Editing an antibody Fv against holo-[acyl-carrier-protein] synthase

The target is a holo-[acyl-carrier-protein] synthase from Paenibacillaceae. Its modelled binding site is a mostly helical surface with adjoining loop and strand residues.

Target sequence: MIIGIGLDVVEMERMARLLAGDTGRKFAERVLTAAELVHYAGMQPRRAVEFAAGRFAAKEAVVKAFGCGIGATVGFRDIELLPDPSGRPMCRLGADAWERLGLPEAGHSIHVAITHERKLAAATAIVETVNAG

Starting Fv: VH: EVQLQQSGPELVQPGASVKISCKTSGYTGTLLLTHWVKQSHGKSLEWIGGIVPALDAKSYKQSFKDKATLTVDKSSSTAYMELNSLTSEDSAVYYCATNSFEYWGQGTLVTVSA VL: DILLTQSPAILSVSPGERVSFSCRASQSINDNLHWFQQRINGSPRLLIEYASERASGIPSRFSGSGSGTDFTLTINSVESEDIADYYCQQTLVIAYTFGSGTKLEIK

Predicted complex (target, then binder):
């Protein structure tokens, strides 16, 4: 059963400006998990902007699917999006965030799709209940 | 020009630990990422993990999480990889490399004697 | 992990010949495939980034093509200095992975 759907869109030019200089380091640290930051640091600048924009849009979409915003309940770094073996973004939410949401991790699945084009990054998220094992 | 200078060869006994250094010079960016790569004799390359000290971030291949520990001394621009509980399977050449693998160290041969 | 299958294991060619190296990914990696050269007793050397972009200082006889799952490195006219092992690598998914390599020999 689907319990929530989220969508978010981010302008690439805005993301590029946010990532510029020392302000960009702090922005990246605020938005990306440790594993995402290692990946980000290994990219050419243009690809790093696309990566960060996609992850920002996706994390916003995830919290919208839960019916909240980025904040005390679910922060940016509570959400980790890395590709699964099929190449699709796999979303993992931290244990503390599941607790703050009042939801059991085992009973839920989060699905995310991310797309990019020259001016925009967009992401969708679906949260559904699943059979707990 | 970016250069990575690694510490010299190591001959160690099984069960011991070894710490390999990689000093980076000439890097002008703000987000140095140091990768570590294993190459067993006559075999392909295997990514171990990477560390970005400026972002206080590191990531490991799952199979190396209990084998390798990555650290950095920021004052000397030197990255370290410590390998613990060594076995003959750990005998290899170990490389460090930068961000997009554009610069590589010369390699450090680790030999674990029987 | 994403498996990279390189073929053939060994290429044996004469100087001046055109040679192609194949790398197949177990899933789509878009253009996140890179090529490296490793001469005997040398460190890996980045040749091609993102399937088709030559790295700085790499001779124009090296080129790369492909997207998705099938990738090709080509040396248009092989020189004796090109004797080496060649590896592909993907960087879409952590952990990053390398192919098993193709050895280039000169007849």
């Amino acid at each position: 059963m689907i319990i929530g759907i989220g969508l978010d869109v981010v302008e690439m030019e805005r993301m590029a400006r946010l990532l510029a200089g020392d302000t960009g380091r702090k922005f990246a640290e605020r938005v990306l998990t440790a594993a995402e930051l290692v990946h980000y640091a290994g990219m050419q600048p243009r690809r790093a902007v696309e990566f960060a924009a996609g992850r920002f849009a996706a994390k916003e979409a995830v919290v919208k699917a839960f019916g909240c915003g980025i904040g005390a309940t679910v922060g940016f770094r509570d959400i980790e999006l890395l590709p699964d073996p099929s190449g699709r973004p796999m979303c993992r939410l931290g244990a503390d965030a599941w607790e703050r949401l009042g939801l059991p991790e085992a009973g839920h699945s989060i699905h995310v799709a991310i797309t990019h084009e020259r001016k925009l990054a967009a992401a969708t998220a679906i949260v559904e209940t699943v059979n707990a094992g | 020009e970016v250069q990575l200078q690694q510490s010299g060869p190591e001959l160690v006994q099984p069960g011991a630990s070894v710490k390999i250094s990689c000093k980076t010079s000439g890097y002008t960016g703000t987000l140095l990422l140091t990768h570590w790569v294993k190459q067993s004799h006559g075999k392909s390359l295997e990514w171990i993990g990477g560390i970005v000290p400026a972002l206080d971030a590191k990531s490991y291949k799952q199979s190396f999480k209990d084998k390798a520990t990555l650290t950095v001394d920021k004052s000397s621009s030197t990255a370290y990889m410590e390998l613990n509980s060594l076995t003959s399977e750990d005998s290899a050449v170990y490389y460090c490399a930068t961000n997009s693998f554009e610069y590589w160290g010369q390699g450090t041969l680790v030999t674990v004697s029987a | 992990d994403i498996l990279l299958t390189q073929s053939p294991a060994i290429l044996s060619v004469s100087p001046g010949e055109r040679v192609s190296f194949s790398c197949r990914a177990s899933q789509s990696i878009n253009d996140n495939l890179h090529w490296f050269q490793q001469r005997i007793n040398g460190s890996p050397r980045l040749l091609i980034e993102y399937a088709s972009e030559r790295a700085s200082g790499i001779p124009s006889r090296f080129s790369g093509s492909g997207s998705g799952t099938d990738f090709t490195l080509t040396i248009n006219s092989v020189e004796s200095e090109d004797i080496a092992d060649y590896y592909c690598q993907q960087t879409l998914v952590i952990a990053y992975t390398f192919g098993s390599g193709t050895k280039l020999e000169i007849k």

Every structure and outcome here comes from computation rather than measurement. Numbering is sequential along each chain. Antibody residues are labelled heavy or light, and all others belong to the target. The parent sequence is the best design so far, beginning with the starting Fv.

The first variant is heavy Ala57Phe + heavy Asn99Thr. The alanine, in CDR-H2, rests against target Ala34 and Leu37, and the asparagine, in CDR-H3, hydrogen-bonds to the Ala41 backbone. With these edits, the predicted interaction is severely undermined. No reliable pose emerges. A phenyl ring may crowd the helix, or the shorter threonine may miss the backbone, but the effects cannot be separated. Neither edit is kept.

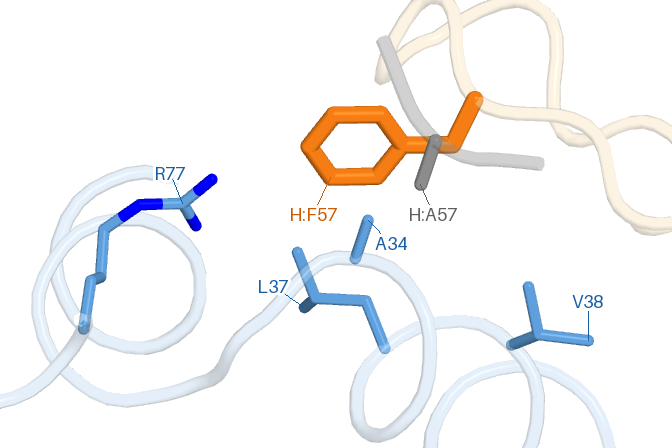
Heavy Ala57Phe is shown with target Ala34, Leu37, Val38 and Arg77, with the old side chain gray, the new one orange and the target residues blue. Only one of the repeated predictions is pictured each time, with dashes for its possible hydrogen bonds; the text counts only contacts that most of the models share.

Next is heavy Val52Tyr + light Ile94His. The CDR-H2 valine touches target Val38 and Ala41, and the CDR-L3 isoleucine lies against His39. This variant is predicted to bind about as well as the parent sequence, which stays. The tyrosine hydrogen-bonds to Glu29 and contacts Leu37 and Ala41, while the histidine meets Val38 and His39. Gains and losses may cancel: light Glu49 finds Gln44, for example, but light Leu92 loses a backbone hydrogen bond to His39.

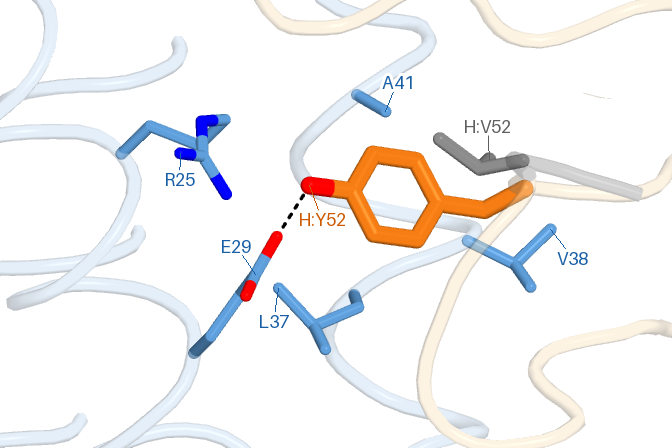
Heavy Val52Tyr is shown with target Arg25, Glu29, Leu37, Val38 and Ala41.

Heavy Ala54Ser + heavy Lys58Thr changes CDR-H2, where the alanine makes a backbone hydrogen bond to target Arg25 and the lysine only grazes Ala34 and Val38. Predicted binding improves, and both edits enter the parent sequence. The serine sits against Glu29 and hydrogen-bonds to it, while the threonine stays peripheral. Elsewhere, heavy Leu31 meets Tyr40, light Glu49 bonds to Gln44 and light Glu53 pairs with Arg46, though heavy Val52 and heavy Leu55 lose some packing. A small hydroxyl donor suits a carboxylate, so the serine is a plausible contributor, although it is not tested alone.

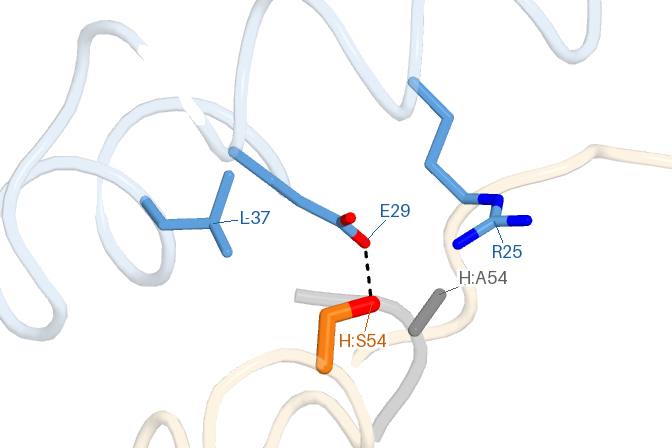
Heavy Ala54Ser is shown with target Arg25, Glu29 and Leu37, with the old binder laid onto the new pose.

In light Ser28Leu + light Thr91Val, the CDR-L1 serine has no lasting target contact and the CDR-L3 threonine just brushes His39. The modelled interaction is essentially undisturbed, and the edits are dropped. Neither new side chain engages more than the old one, and the salt bridge from light Glu53 to Arg46 disappears. Added hydrophobicity probably offers little where it is not buried against the target.

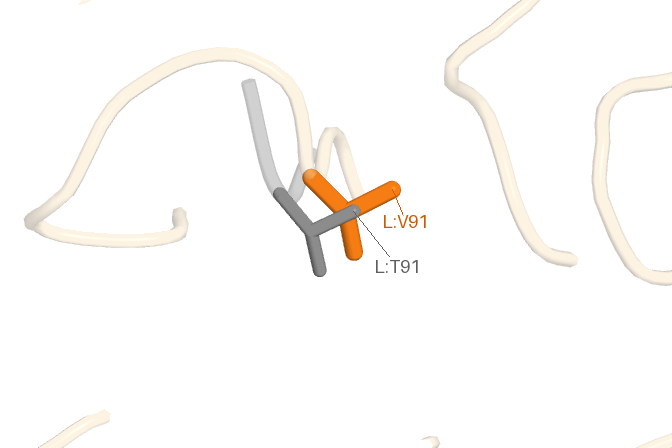
Light Thr91Val is shown with no target residue near enough to draw.

Heavy Leu33Ile + heavy Ser100Gln replaces a CDR-H1 leucine lying across target Val38 and Ala41 and a CDR-H3 serine that skims Gly42. The variant is expected to bind worse than the parent sequence and is set aside. The glutamine settles against Gly42, but the isoleucine keeps only Ala41, and heavy Asn99 loses its hydrogen bond to that residue's backbone. Branching nearer the main chain may spoil the leucine's fit, or the longer glutamine may displace its neighbour.

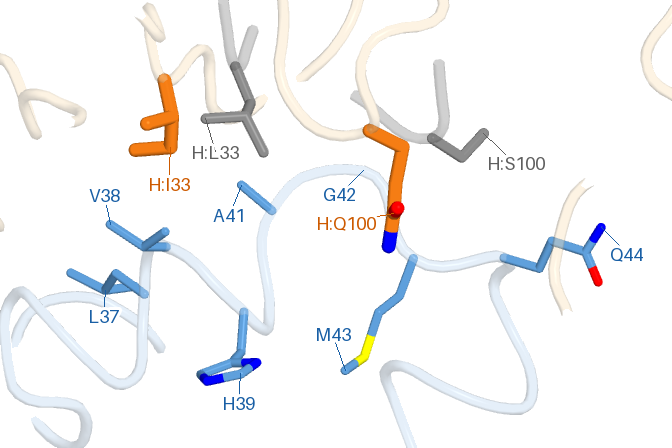
Heavy Leu33Ile + heavy Ser100Gln is shown along the target stretch that includes Val38, Ala41 and Gly42.

For heavy Val52Thr + light Leu92Arg, the parent valine contacts target Val38, while the CDR-L3 leucine now only grazes His39, Pro83 and Gly87. Computed binding is much weaker, so the parent sequence stands. The threonine loses the Val38 packing and scarcely reaches Leu37 and Ala41, and the arginine remains marginal. Lost hydrophobic contact is a possible cause, though a cost from the new charge cannot be excluded.

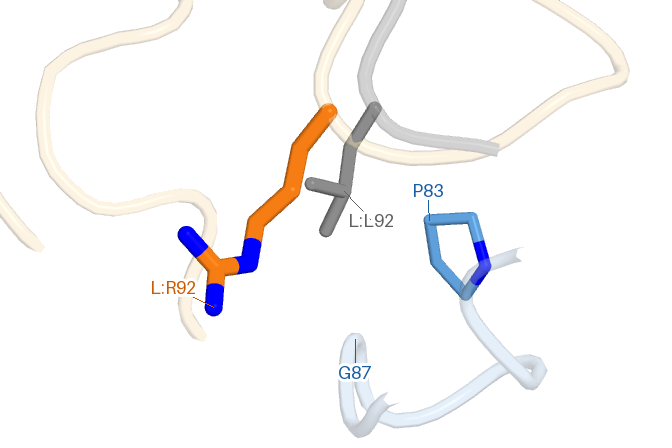
Light Leu92Arg is shown with target Pro83 and Gly87.

Heavy Leu33Asp + heavy Ser54Ala changes the leucine on target Val38 and Ala41 and the serine bonded to Glu29. These edits badly undermine the predicted interaction and are discarded. The model gives no trustworthy pose. Alanine cannot make the serine's side-chain bond, but the starting Fv docks with alanine there, so suspicion falls mainly on placing a carboxylate against a nonpolar patch.

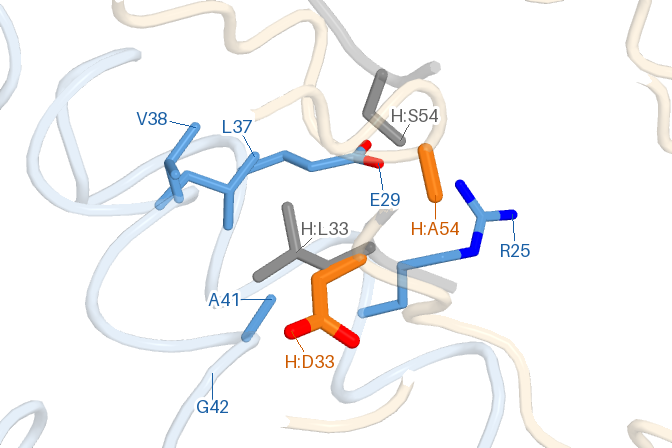
Heavy Leu33Asp + heavy Ser54Ala is laid onto the earlier design's pose, near target Arg25, Glu29, Val38 and Ala41.

In heavy Leu55Ala + light Glu53Gln, the CDR-H2 leucine lies against target Glu29 and Arg77, and the CDR-L2 glutamate forms salt bridges with Arg46 and Arg47. This variant is predicted to hold the target better than the parent sequence, and both edits carry forward. The alanine still touches Glu29, and the glutamine hydrogen-bonds to Gln44. Heavy Val52 gains Leu37, while heavy Ser54 loses packing against Glu29 but keeps its bond. Trimming a greasy side chain among charged residues may help, and a neutral amide may cost less to desolvate than a carboxylate. Either edit could account for the gain.

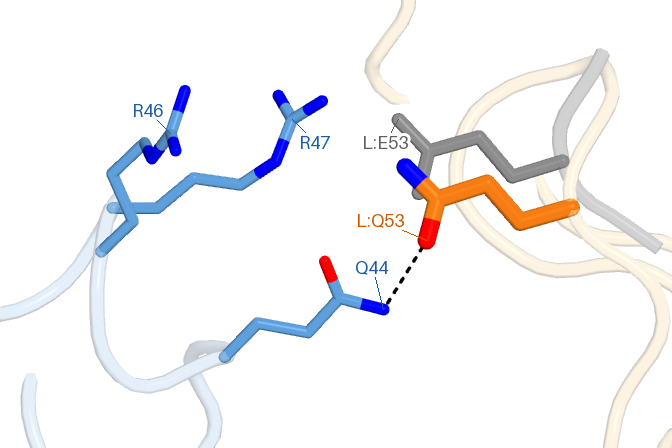
Light Glu53Gln is shown with target Gln44, Arg46 and Arg47.

Heavy Ser54Asp + light Asp31Gly replaces the serine bonded to target Glu29 and a CDR-L1 aspartate paired with Arg47. Predicted binding weakens, and the parent sequence is retained. The new aspartate trades Glu29 for a salt bridge with Arg25, the glycine makes no stable contact, and heavy Val52 loses Leu37. Repulsion from Glu29 may outweigh the new bridge, and glycine may also loosen its loop.

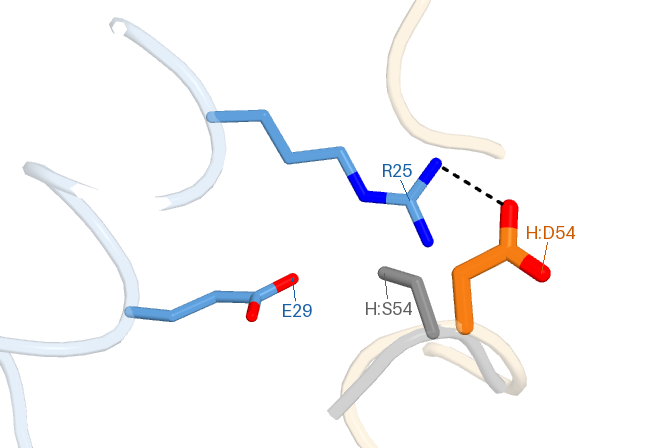
Heavy Ser54Asp is shown with target Arg25 and Glu29.

Heavy Thr30Val + heavy Thr34Ile alters two CDR-H1 threonines, the first just reaching target Arg25 and the second without persistent contact. With these edits, the modelled interaction is reinforced, and both join the parent sequence. The valine nestles against Gly21 and Arg25, plausibly because a methyl in place of a hydroxyl suits the glycine and the arginine's aliphatic stem. The isoleucine stays off the target, so any contribution from it is presumably indirect.

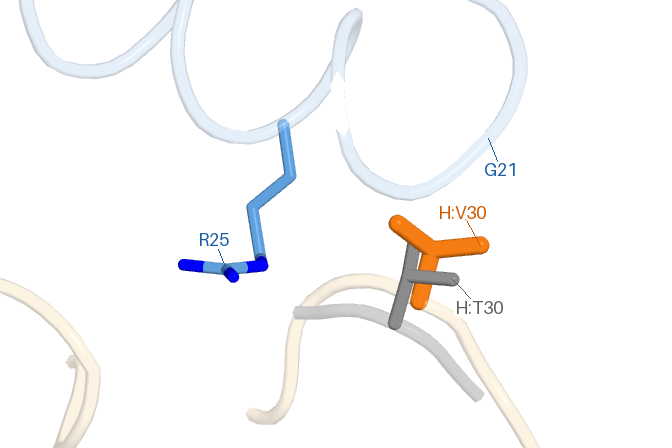
Heavy Thr30Val is shown with target Gly21 and Arg25.

Light Asp31Ala + light Leu92Met changes the aspartate paired with target Arg47 and the leucine at the fringe of His39 and Pro83. The variant is expected to bind about as well as the parent sequence and is not adopted. The salt bridge disappears, the methionine stays peripheral, and heavy Leu31 picks up Leu37. The bridge seems dispensable, unless the added packing offsets its loss.

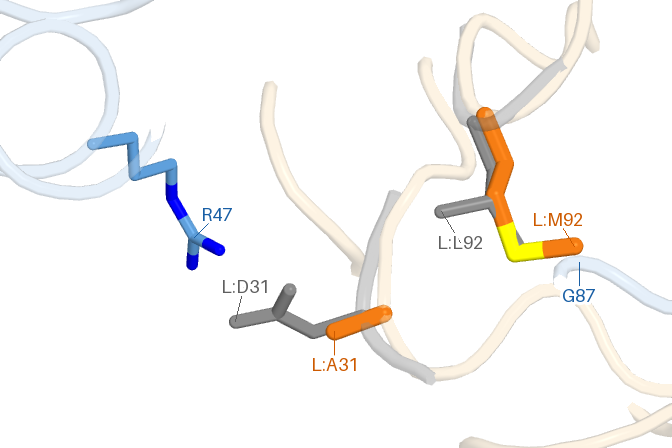
Light Asp31Ala + light Leu92Met is shown with target Arg47 and Gly87.

Light Gln27Thr + light Asp31Glu edits CDR-L1, where the glutamine hydrogen-bonds to the backbone of target Pro85 and the aspartate pairs with Arg47. Computed binding is roughly unchanged, and the parent sequence stays. The longer glutamate preserves the salt bridge, while the threonine only brushes Pro85 and Ser86. The lost backbone bond apparently contributes little.

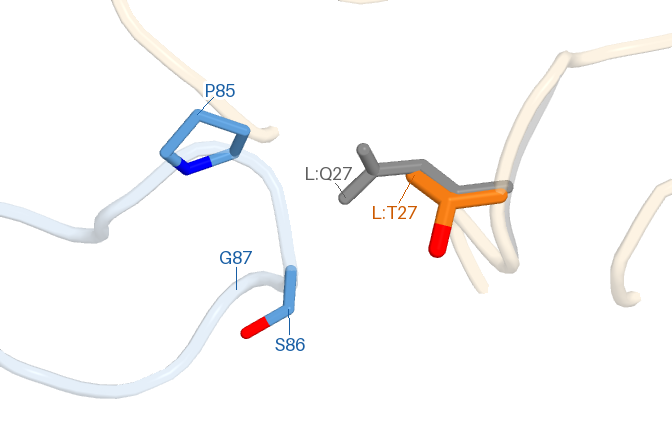
Light Gln27Thr is shown with target Pro85, Ser86 and Gly87.

In heavy Gly50Thr + heavy Val52Phe, the CDR-H2 glycine lightly touches target Val38, and the valine rests on Leu37 and Val38. The pair greatly undermines the predicted interaction and is dropped. There is no dependable pose to inspect. Since tyrosine is tolerated at heavy position 52 in an earlier background, ring size alone is an unconvincing explanation. A side chain in place of the glycine may crowd the interface, alone or together with the ring.

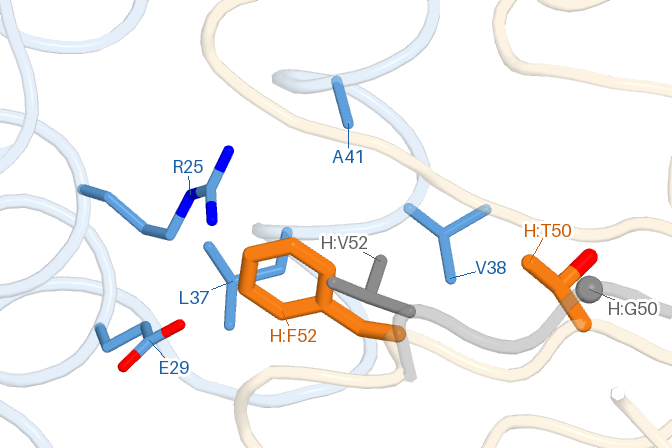
Heavy Gly50Thr + heavy Val52Phe is shown with target Arg25, Glu29, Leu37, Val38 and Ala41.

Heavy Leu33Pro + light Asp31Asn replaces the leucine on target Val38 and Ala41 and the aspartate paired with Arg47. This variant is predicted to bind far worse than the parent sequence and is not kept. The proline retains only Ala41, and the asparagine has no stable partner. Heavy Val30 loses Gly21 and Arg25, and heavy Leu31 also leaves Arg25. Because alanine at light position 31 is tolerated without the salt bridge, distortion of CDR-H1 by proline is the likelier cause.

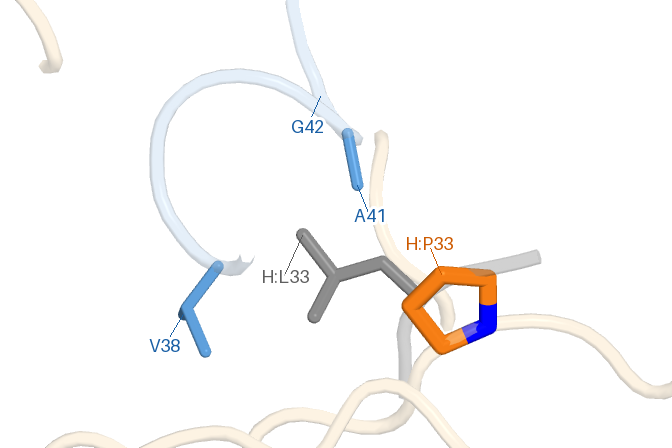
Heavy Leu33Pro is shown with target Val38, Ala41 and Gly42.

The best design overall carries heavy Thr30Val + heavy Thr34Ile + heavy Ala54Ser + heavy Leu55Ala + heavy Lys58Thr + light Glu53Gln. Its interface is modelled with confidence, and its predicted binding is far better than that of the starting Fv.

Final Fv: VH: EVQLQQSGPELVQPGASVKISCKTSGYTGVLLLIHWVKQSHGKSLEWIGGIVPSADATSYKQSFKDKATLTVDKSSSTAYMELNSLTSEDSAVYYCATNSFEYWGQGTLVTVSA VL: DILLTQSPAILSVSPGERVSFSCRASQSINDNLHWFQQRINGSPRLLIEYASQRASGIPSRFSGSGSGTDFTLTINSVESEDIADYYCQQTLVIAYTFGSGTKLEIK

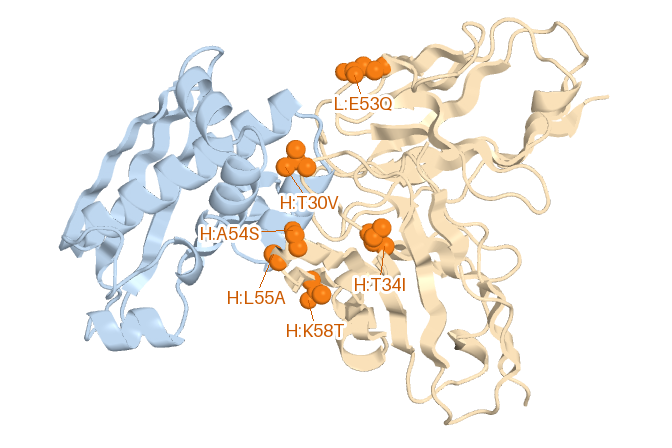
The whole final complex is shown with the target pale blue, the binder pale orange and the side chains that differ from the start as orange spheres.

Against this target, the predictions favor a closely fitted nonpolar centre over Leu37, Val38 and Ala41, supplied by heavy Leu33 and heavy Val52. Heavy Val30 and heavy Leu31 extend that packing toward Gly21, Arg25 and Tyr40. Beside Glu29, small neutral residues are preferred, with a hydroxyl donor at heavy 54 and alanine at heavy 55. Neutral hydrogen bonds complete the favored interface: heavy Asn99 to the Ala41 backbone, light Tyr50 and light Gln53 to Gln44, and light Tyr96 to His39, although neither tyrosine is tested by an edit. Light positions 27, 28, 31, 91 and 94 each appear to accept some change.

The predictions argue against replacing heavy Leu33 with a beta-branched residue, an acid or proline, and against an acid at heavy 54. They also disfavor variants with added bulk at heavy 50 or 57, threonine at heavy 52 or 99, or arginine at light 92. All these preferences are inferred from paired edits, but together they favor preserving the fit along the helix over collecting salt bridges at its edge.